Student: The target is a putative acyl carrier protein from Clostridium perfringens: MNSDIMKRVINILSNNERFKSSEVNYDLNLIKDLGFDSLDIMKFIVELEDEFNIMFEPEELEYENIINIKNLCDLINSKII

The starting antibody Fv is: VH: QVQLVQSGAEVKKPGSSVKVSCKASGGKYALLAVSWVRQAPGQGLEWMGWILRIFGVINYAQKFQGRVIITADESSNTAYMELNSLKSEDTAVYYCAKPLLTGEMRLRDILLSGMEIWGQGTMVTVSS VL: DIVLTQTPLSLPVSLGDQASISCRSSQSLLDSNGITSLHWYLQKPGQSPKLLIYKVSNRASGVPDRFSGSGSGTDFTLKISRVEAEDLGVYFCSQTGIDPPGTFGAGTKLELK

Here is the predicted structure of the unmutated complex.
Amino acid sequence: MNSDIMKRVINILSNNERFKSSEVNYDLNLIKDLGFDSLDIMKFIVELEDEFNIMFEPEELEYENIINIKNLCDLINSKII
Amino acid sequence: QVQLVQSGAEVKKPGSSVKVSCKASGGKYALLAVSWVRQAPGQGLEWMGWILRIFGVINYAQKFQGRVIITADESSNTAYMELNSLKSEDTAVYYCAKPLLTGEMRLRDILLSGMEIWGQGTMVTVSS
Amino acid sequence: DIVLTQTPLSLPVSLGDQASISCRSSQSLLDSNGITSLHWYLQKPGQSPKLLIYKVSNRASGVPDRFSGSGSGTDFTLKISRVEAEDLGVYFCSQTGIDPPGTFGAGTKLELK
Repeated sequence: MNSDIMKRVINILSNNERFKSSEVNYDLNLIKDLGFDSLDIMKFIVELEDEFNIMFEPEELEYENIINIKNLCDLINSKII
Repeated sequence: QVQLVQSGAEVKKPGSSVKVSCKASGGKYALLAVSWVRQAPGQGLEWMGWILRIFGVINYAQKFQGRVIITADESSNTAYMELNSLKSEDTAVYYCAKPLLTGEMRLRDILLSGMEIWGQGTMVTVSS
Repeated sequence: DIVLTQTPLSLPVSLGDQASISCRSSQSLLDSNGITSLHWYLQKPGQSPKLLIYKVSNRASGVPDRFSGSGSGTDFTLKISRVEAEDLGVYFCSQTGIDPPGTFGAGTKLELK
């Protein structure tokens, strides 16, 4: 399950022009590694809601939950199950 | 039952700035998403930008990029729009507006909703 | 920016007439989820705009059923089956987007002949 979630998240990222062929791992940081601003992050979160058919609560959308790919995948996993 | 109450009319000289406030009544998320729209006398409506309090996400219409600053103050439940370097063409009624939020809205639905709740408008007149 | 072109700009009517207002978008408003965020507002003199129709065809709360919206892709229509005096004013179509922000049509003034 976690590997499927990670694969789907990475697939969405791979369509982003800032995502280049680089090693992707659980420590990937959207701001530090990909240079996302807050609007980029918001658009990405919208795509994740669509992909996984989930609804994030505002309280769940805190920086520490979403800028690190591992934390984001864990959050998504908690919404599916 | 959310209401948006805006600050009063202002008369400004060219080159100055104006800051319009928009105070929300209602609960914790009353200002989660706020848009600013203006209307020059006898003219149509014009989007200026919006703010989403999640991460302070702000998006400005191209025409106003660099002159407009949209902010929100959580403690006072008030949103602000500041327009700098005023010109006579900036004479308009300025509105804040927001969607009607329900507990079953995805973020996409919040961002793409029609504006159901509008402030009363703030007339800003720019004259020498 | 997405341009919304409204026709006509002025629509003279008699009370009881049917009225039809067109909004054409410079590009398709159908998003990847099959949703179209095209809305209609009425602004009466001296008042703030009031939402009538959201997402093409959904009436906002308190809006009479004589108002209906339709369309898809780039072509949208607002219809009023029987115009009443309270319906007079300027009608705006609007589209909302995440990036860039939304836009408005230029407006259609519904007025008595």

Tutor: All structures and binding outcomes here are computed predictions, not measurements.

Student: Numbering sequentially along each chain, the first step changes heavy-chain R to P at position 108 and light-chain I to Q at position 98. What do they replace?

Tutor: R108 lies against target V46 and forms a salt bridge with D50, while I98 touches target K43. The pair is computed to be unfavorable. No reliable pose emerges, so the new contacts are unknown, but proline cannot keep that salt bridge. The starting design remains the template.

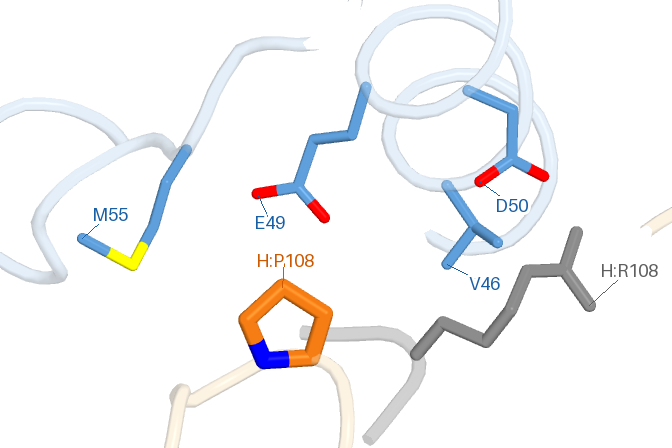
Heavy-chain R to P at position 108, overlaid on the template's pose near target V46 and D50, with the old side chain gray, the new orange and target residues blue. Only one of the repeated predictions is pictured each time, with dashes for its possible hydrogen bonds; only those that persist from model to model count as bonds in the text.

Student: What about heavy-chain W to N at position 50, F to K at 55 and N to T at 59?

Tutor: W50 rests on target L39, which N59 grazes. F55 sits among target M42, L61, E62, Y63 and I66. This is a predicted loss, with no trustworthy pose. Polar replacements for two aromatic rings probably suit this largely hydrophobic surface poorly.

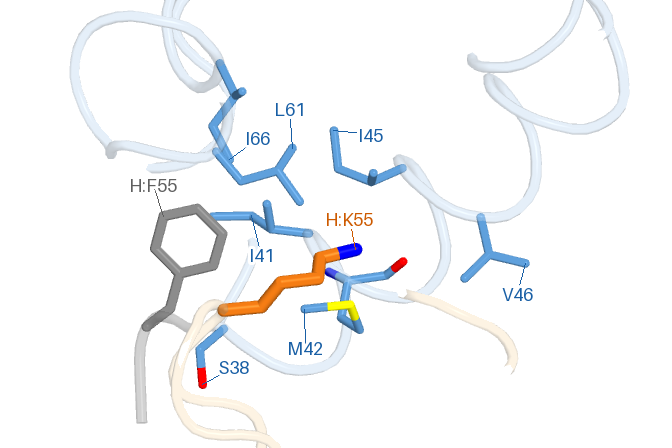
Heavy-chain F to K at position 55, overlaid on the template's pose near target M42, L61 and I66.

Student: And heavy-chain Y to L at position 29, F to A at 55 and R to N at 108?

Tutor: Besides the F55 and R108 contacts, this involves Y29, which touches target P58 and hydrogen-bonds to E59. The variant is expected to be a weaker binder. Its placement is uncertain, but giving up a hydroxyl, hydrophobic bulk and a charge together may be the cause.

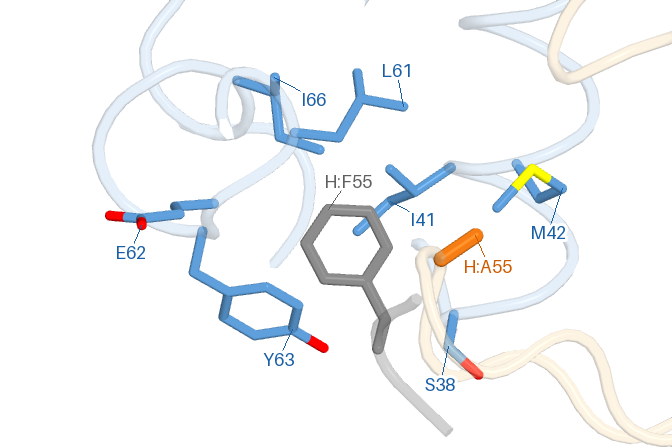
Heavy-chain F to A at position 55, overlaid on the template's pose near target M42, L61 and Y63.

Student: Next come heavy-chain Y to I at position 29 and L to P at 52, with light-chain D to N at 99.

Tutor: Y29 meets target P58 and E59, L52 brushes M42, and D99 touches L39 and pairs with K43. The combination is predicted to be harmful, and the pose is unresolved. Proline might distort CDR-H2, though no mutation can be singled out.

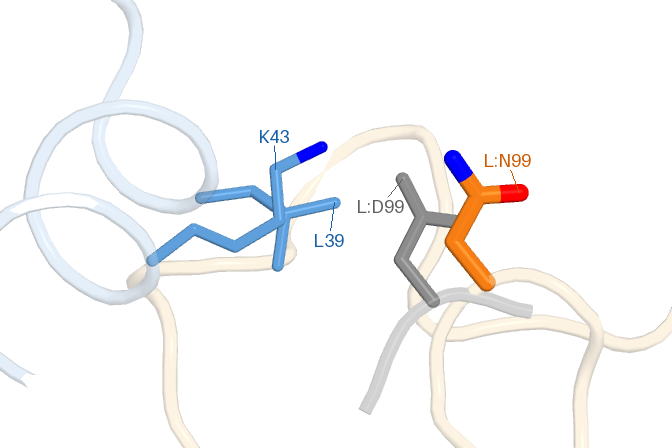
Light-chain D to N at position 99, overlaid on the template's pose near target L39 and K43.

Student: How about heavy-chain F to L at position 55 and R to K at 106, with light-chain P to I at 101?

Tutor: F55 occupies the hydrophobic patch, R106 touches target M55 and hydrogen-bonds to N53, and P101 has no lasting contact. Together they give a predicted loss. Without a dependable pose, the cause stays open.

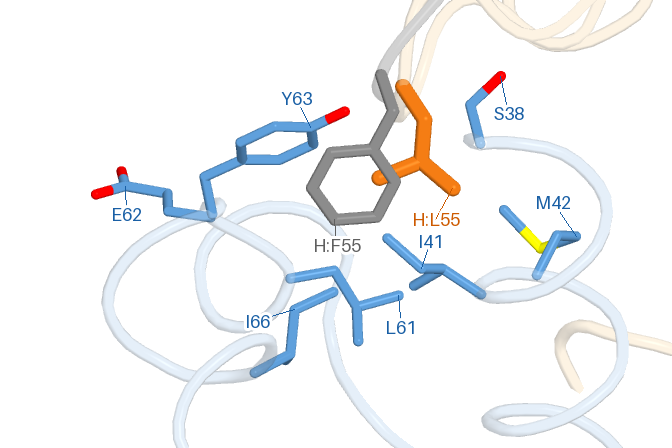
Heavy-chain F to L at position 55, overlaid on the template's pose near target M42, Y63 and I66.

Student: What does heavy-chain L to Y at position 101 do alone?

Tutor: L101, in CDR-H3, has no consistent target contact. The mutation is computed to be favorable and enters the template. Y101 reaches target P58, and aromatic rings pack well against proline, which likely explains the gain.

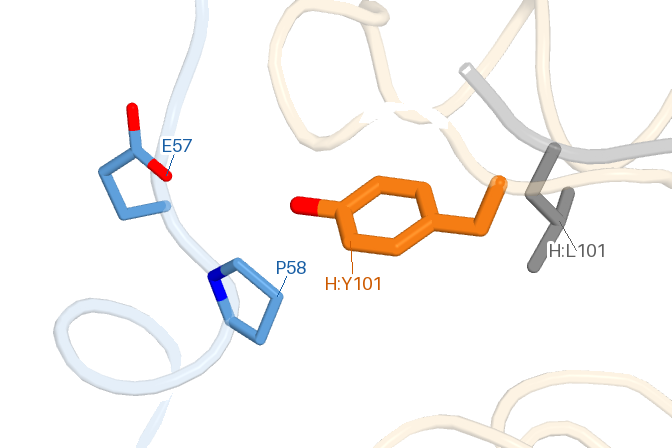
Heavy-chain L to Y at position 101, beside target E57 and P58.

Student: Then heavy-chain Y to V at position 29, Y to D at 101 and E to M at 104?

Tutor: Both tyrosines lean on target P58, Y29 also bonds to E59, and E104 skims M55. A much weaker binder is expected, with no credible pose. Both rings leave P58, and aspartate may be repelled by target E57 and E59.

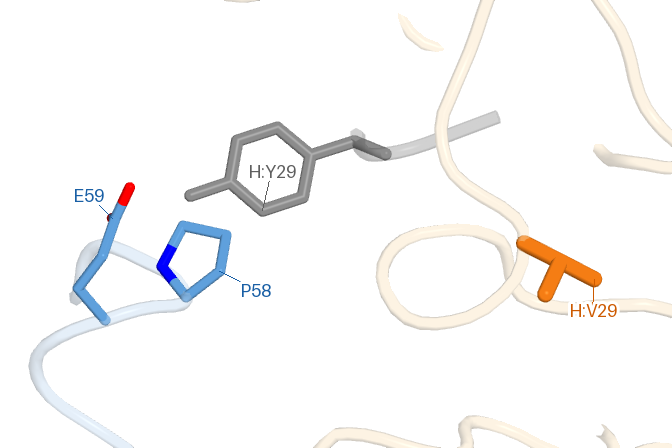
Heavy-chain Y to V at position 29, overlaid on the template's pose near target P58 and E59.

Student: Consider heavy-chain R to I at position 108 and L to I at 111, plus light-chain D to G at 99.

Tutor: R108 and D99 form salt bridges with target D50 and K43, and L111 contacts M42. The predicted loss is large. The model cannot place this variant with confidence, but neither salt bridge could survive, which plausibly contributes.

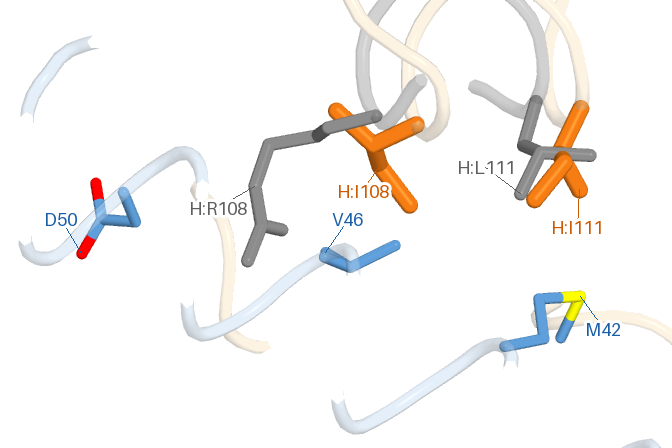
Heavy-chain R to I at position 108 and L to I at 111, with target M42, V46 and D50.

Student: What of heavy-chain L to Y at position 32 and R to K at 106?

Tutor: L32 hardly reaches target P58. In this template, R106 touches target E49 and M55, pairs with D50 and hydrogen-bonds to N53. The variant is expected to be a stronger binder and becomes the template. Y32 settles against P58, while K106 keeps E49 and N53 but loses M55 and D50. The added ring is a plausible cause, though it is not tested alone.

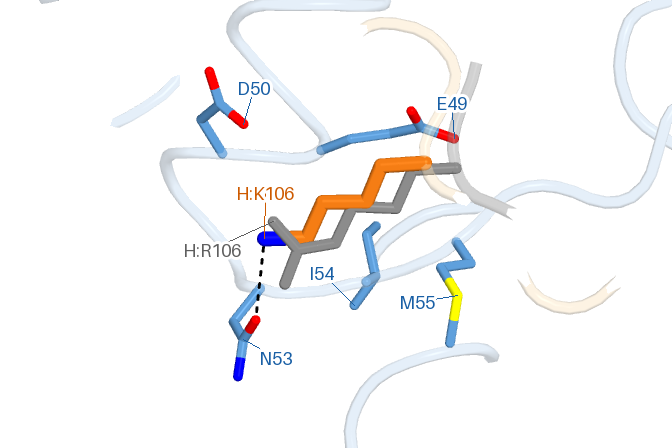
Heavy-chain R to K at position 106, near target E49, D50 and N53.

Student: Suppose we take heavy-chain L to Y at position 52, K to Y at 106 and L to R at 107?

Tutor: L52 grazes target M42, and K106 meets E49 and N53. L107 nestles against target M42, I45 and V46, its backbone bonding to E49. This is computed to be strongly unfavorable and yields no firm pose. It probably puts charge on a hydrophobic surface while removing it from an acidic one.

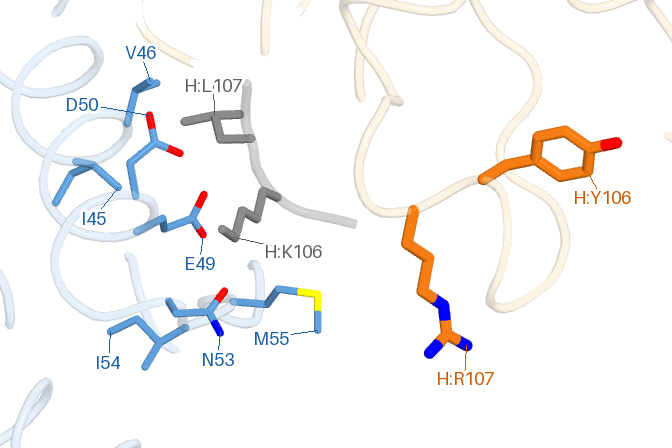
Heavy-chain L to R at position 107 and K to Y at 106, overlaid on the template's pose near target I45, V46 and E49.

Student: And heavy-chain F to M at position 55 and Y to M at 101, with light-chain D to Y at 99?

Tutor: F55 now contacts target I41, L61, Y63 and I66, Y101 just reaches P58, and D99 pairs with K43. The step is predicted to be harmful. Methionine at 55 shifts toward target M42 and I45, leaving Y63 and I66, and M101 makes no regular contact. Y99 covers target L39, M42 and K43, but heavy-chain L107 and light-chain I98 lose M42. The new packing apparently does not repay the old.

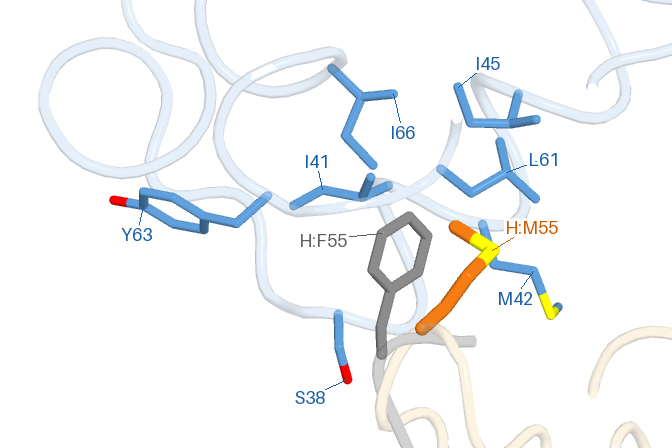
Heavy-chain F to M at position 55, among target I41, M42, I45 and L61.

Student: What happens with heavy-chain I to V at position 54, F to L at 55 and L to K at 100?

Tutor: I54 touches target P58 and L61, F55 sits in its patch, and L100 has no stable contact. This is a predicted gain, and all three join the template. V54 keeps both partners, and K100 stays off the target. L55 contacts target M42, Y63 and I66 and adds a backbone hydrogen bond to Y63. Smaller side chains may let the loop sit closer, although L55 also appears in an earlier predicted loss, so context matters.

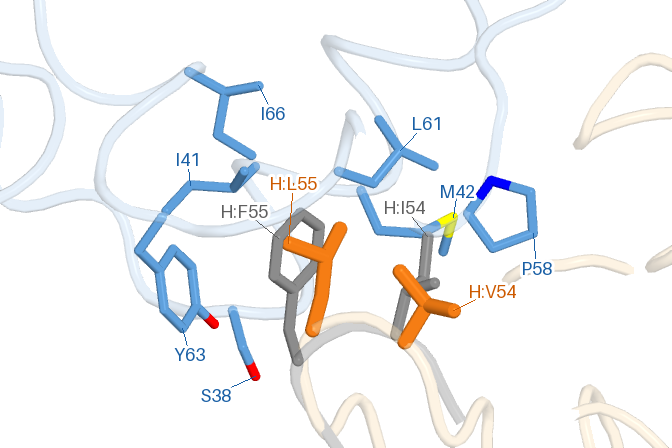
Heavy-chain F to L at position 55 and I to V at 54, near target M42, L61 and Y63.

Student: Now heavy-chain A to L at position 33 and E to G at 104, with light-chain D to N at 99?

Tutor: A33 has no persistent contact, E104 brushes target M55, and D99 touches L39 and pairs with K43. The set is predicted to be helpful and is carried forward. L33 stays off the target, G104 grazes M55 and E57, and N99 only skims L39, so that salt bridge is dispensable here. Elsewhere, heavy-chain Y29 bonds to target E62 and L52 packs against M42, while V54, K106 and L107 each lose some packing and framework E74 nears the like-charged target E62. Removing negative charge near an acidic target may help, but the contacts give no clear explanation.

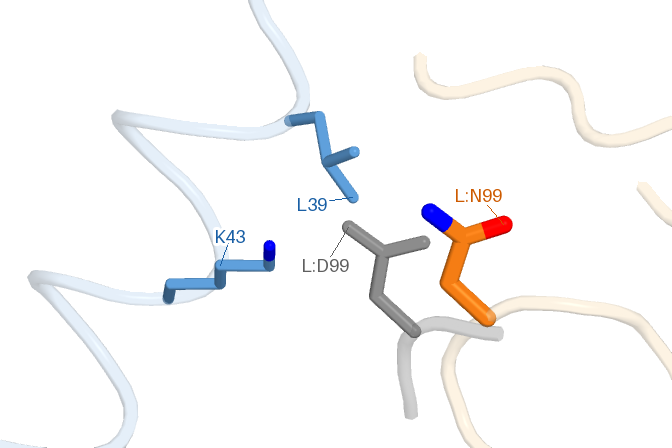
Light-chain D to N at position 99, beside target L39 and K43.

Student: How do heavy-chain Y to W at position 32, Y to S at 101 and M to T at 105 fare?

Tutor: Both tyrosines contact target P58, Y101 now hydrogen-bonds to E57, and M105 grazes M55. They are computed to be unfavorable together. W32 adds target L61 and T105 brushes M55 and F56, but S101 loses its hold on the target. That likely matters, given the predicted benefit of Y101 alone.

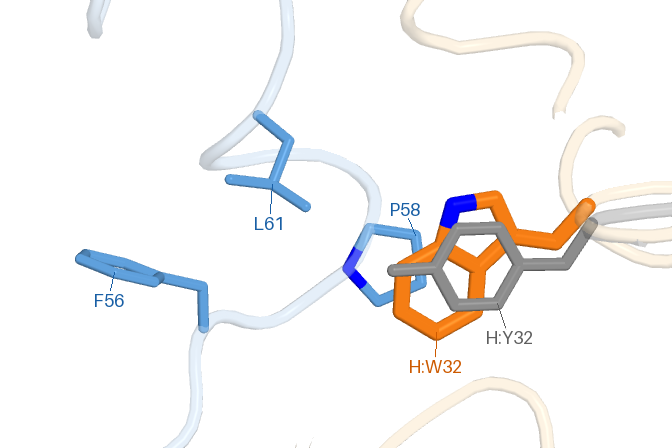
Heavy-chain Y to W at position 32, near target F56, P58 and L61.

Student: And light-chain L to V at position 30?

Tutor: L30 makes no sustained target contact. The mutation is predicted to be harmless but no real improvement, so the template stands. V30 is also off the interface, which probably explains this, although heavy-chain V54 regains target P58.

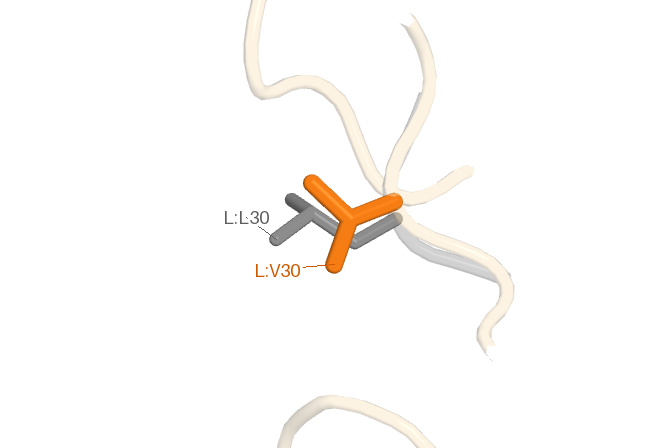
Light-chain L to V at position 30, with no target residue close enough to draw.

Student: What about heavy-chain K to I at position 28, V to I at 54 and K to R at 106?

Tutor: K28 grazes target E62, V54 touches L61, and K106 engages E49, D50 and N53. A weaker binder is expected. I54 and R106 keep those partners, but I28 makes no contact, and heavy-chain Y29 loses its bond to target E62 as E74 also parts from it. Losing a positive charge beside E62 could be responsible, though this is not isolated.

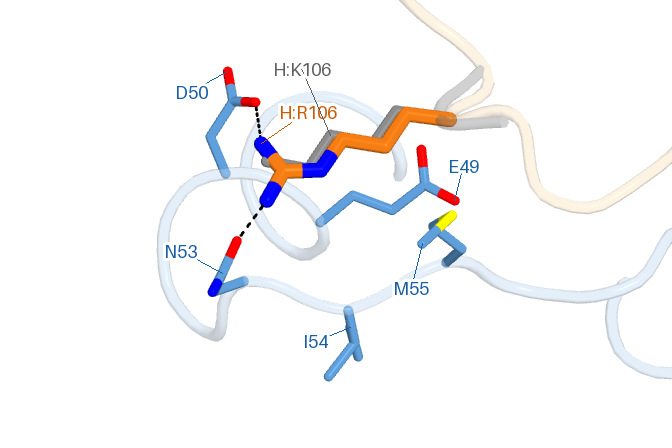
Heavy-chain K to R at position 106, near target E49, D50 and N53.

Student: Which design comes out best?

Tutor: The template from step 13, which has a confidently modeled interface and is expected to be a much stronger binder than the start: VH: QVQLVQSGAEVKKPGSSVKVSCKASGGKYALYLVSWVRQAPGQGLEWMGWILRVLGVINYAQKFQGRVIITADESSNTAYMELNSLKSEDTAVYYCAKPKYTGGMKLRDILLSGMEIWGQGTMVTVSS VL: DIVLTQTPLSLPVSLGDQASISCRSSQSLLDSNGITSLHWYLQKPGQSPKLLIYKVSNRASGVPDRFSGSGSGTDFTLKISRVEAEDLGVYFCSQTGINPPGTFGAGTKLELK

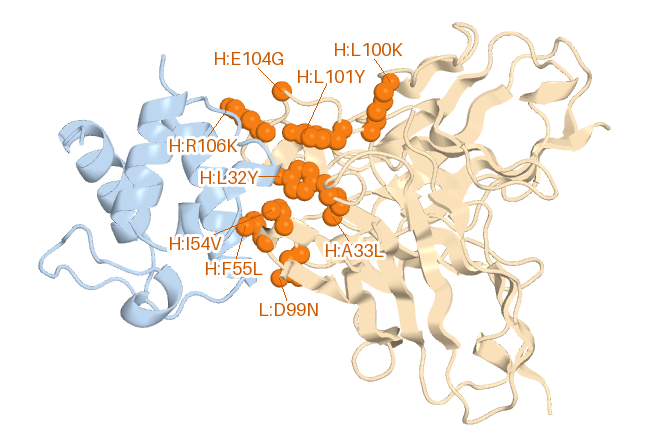
The final complex, with the target pale blue, the binder pale orange and side chains that differ from the start as orange spheres.

Student: So what does this target want?

Tutor: The predictions favor an interface carried by the heavy chain. Tyrosines at 29, 32 and 101 surround target P58, with Y29 and Y101 bonding to target E62 and E57. Hydrophobic residues at 50, 52, 54, 55, 57, 107 and 111 cover the surface around target M42, V46, L61 and Y63. Positive side chains at 106 and 108 meet target D50.

They disfavor combinations that strip those tyrosines, put charged or tiny residues at 55, put a charge at 107, or remove the positive charge at 106 or 108. Only Y101 shows a predicted gain in isolation, so the other preferences are inferred from contacts and grouped mutations.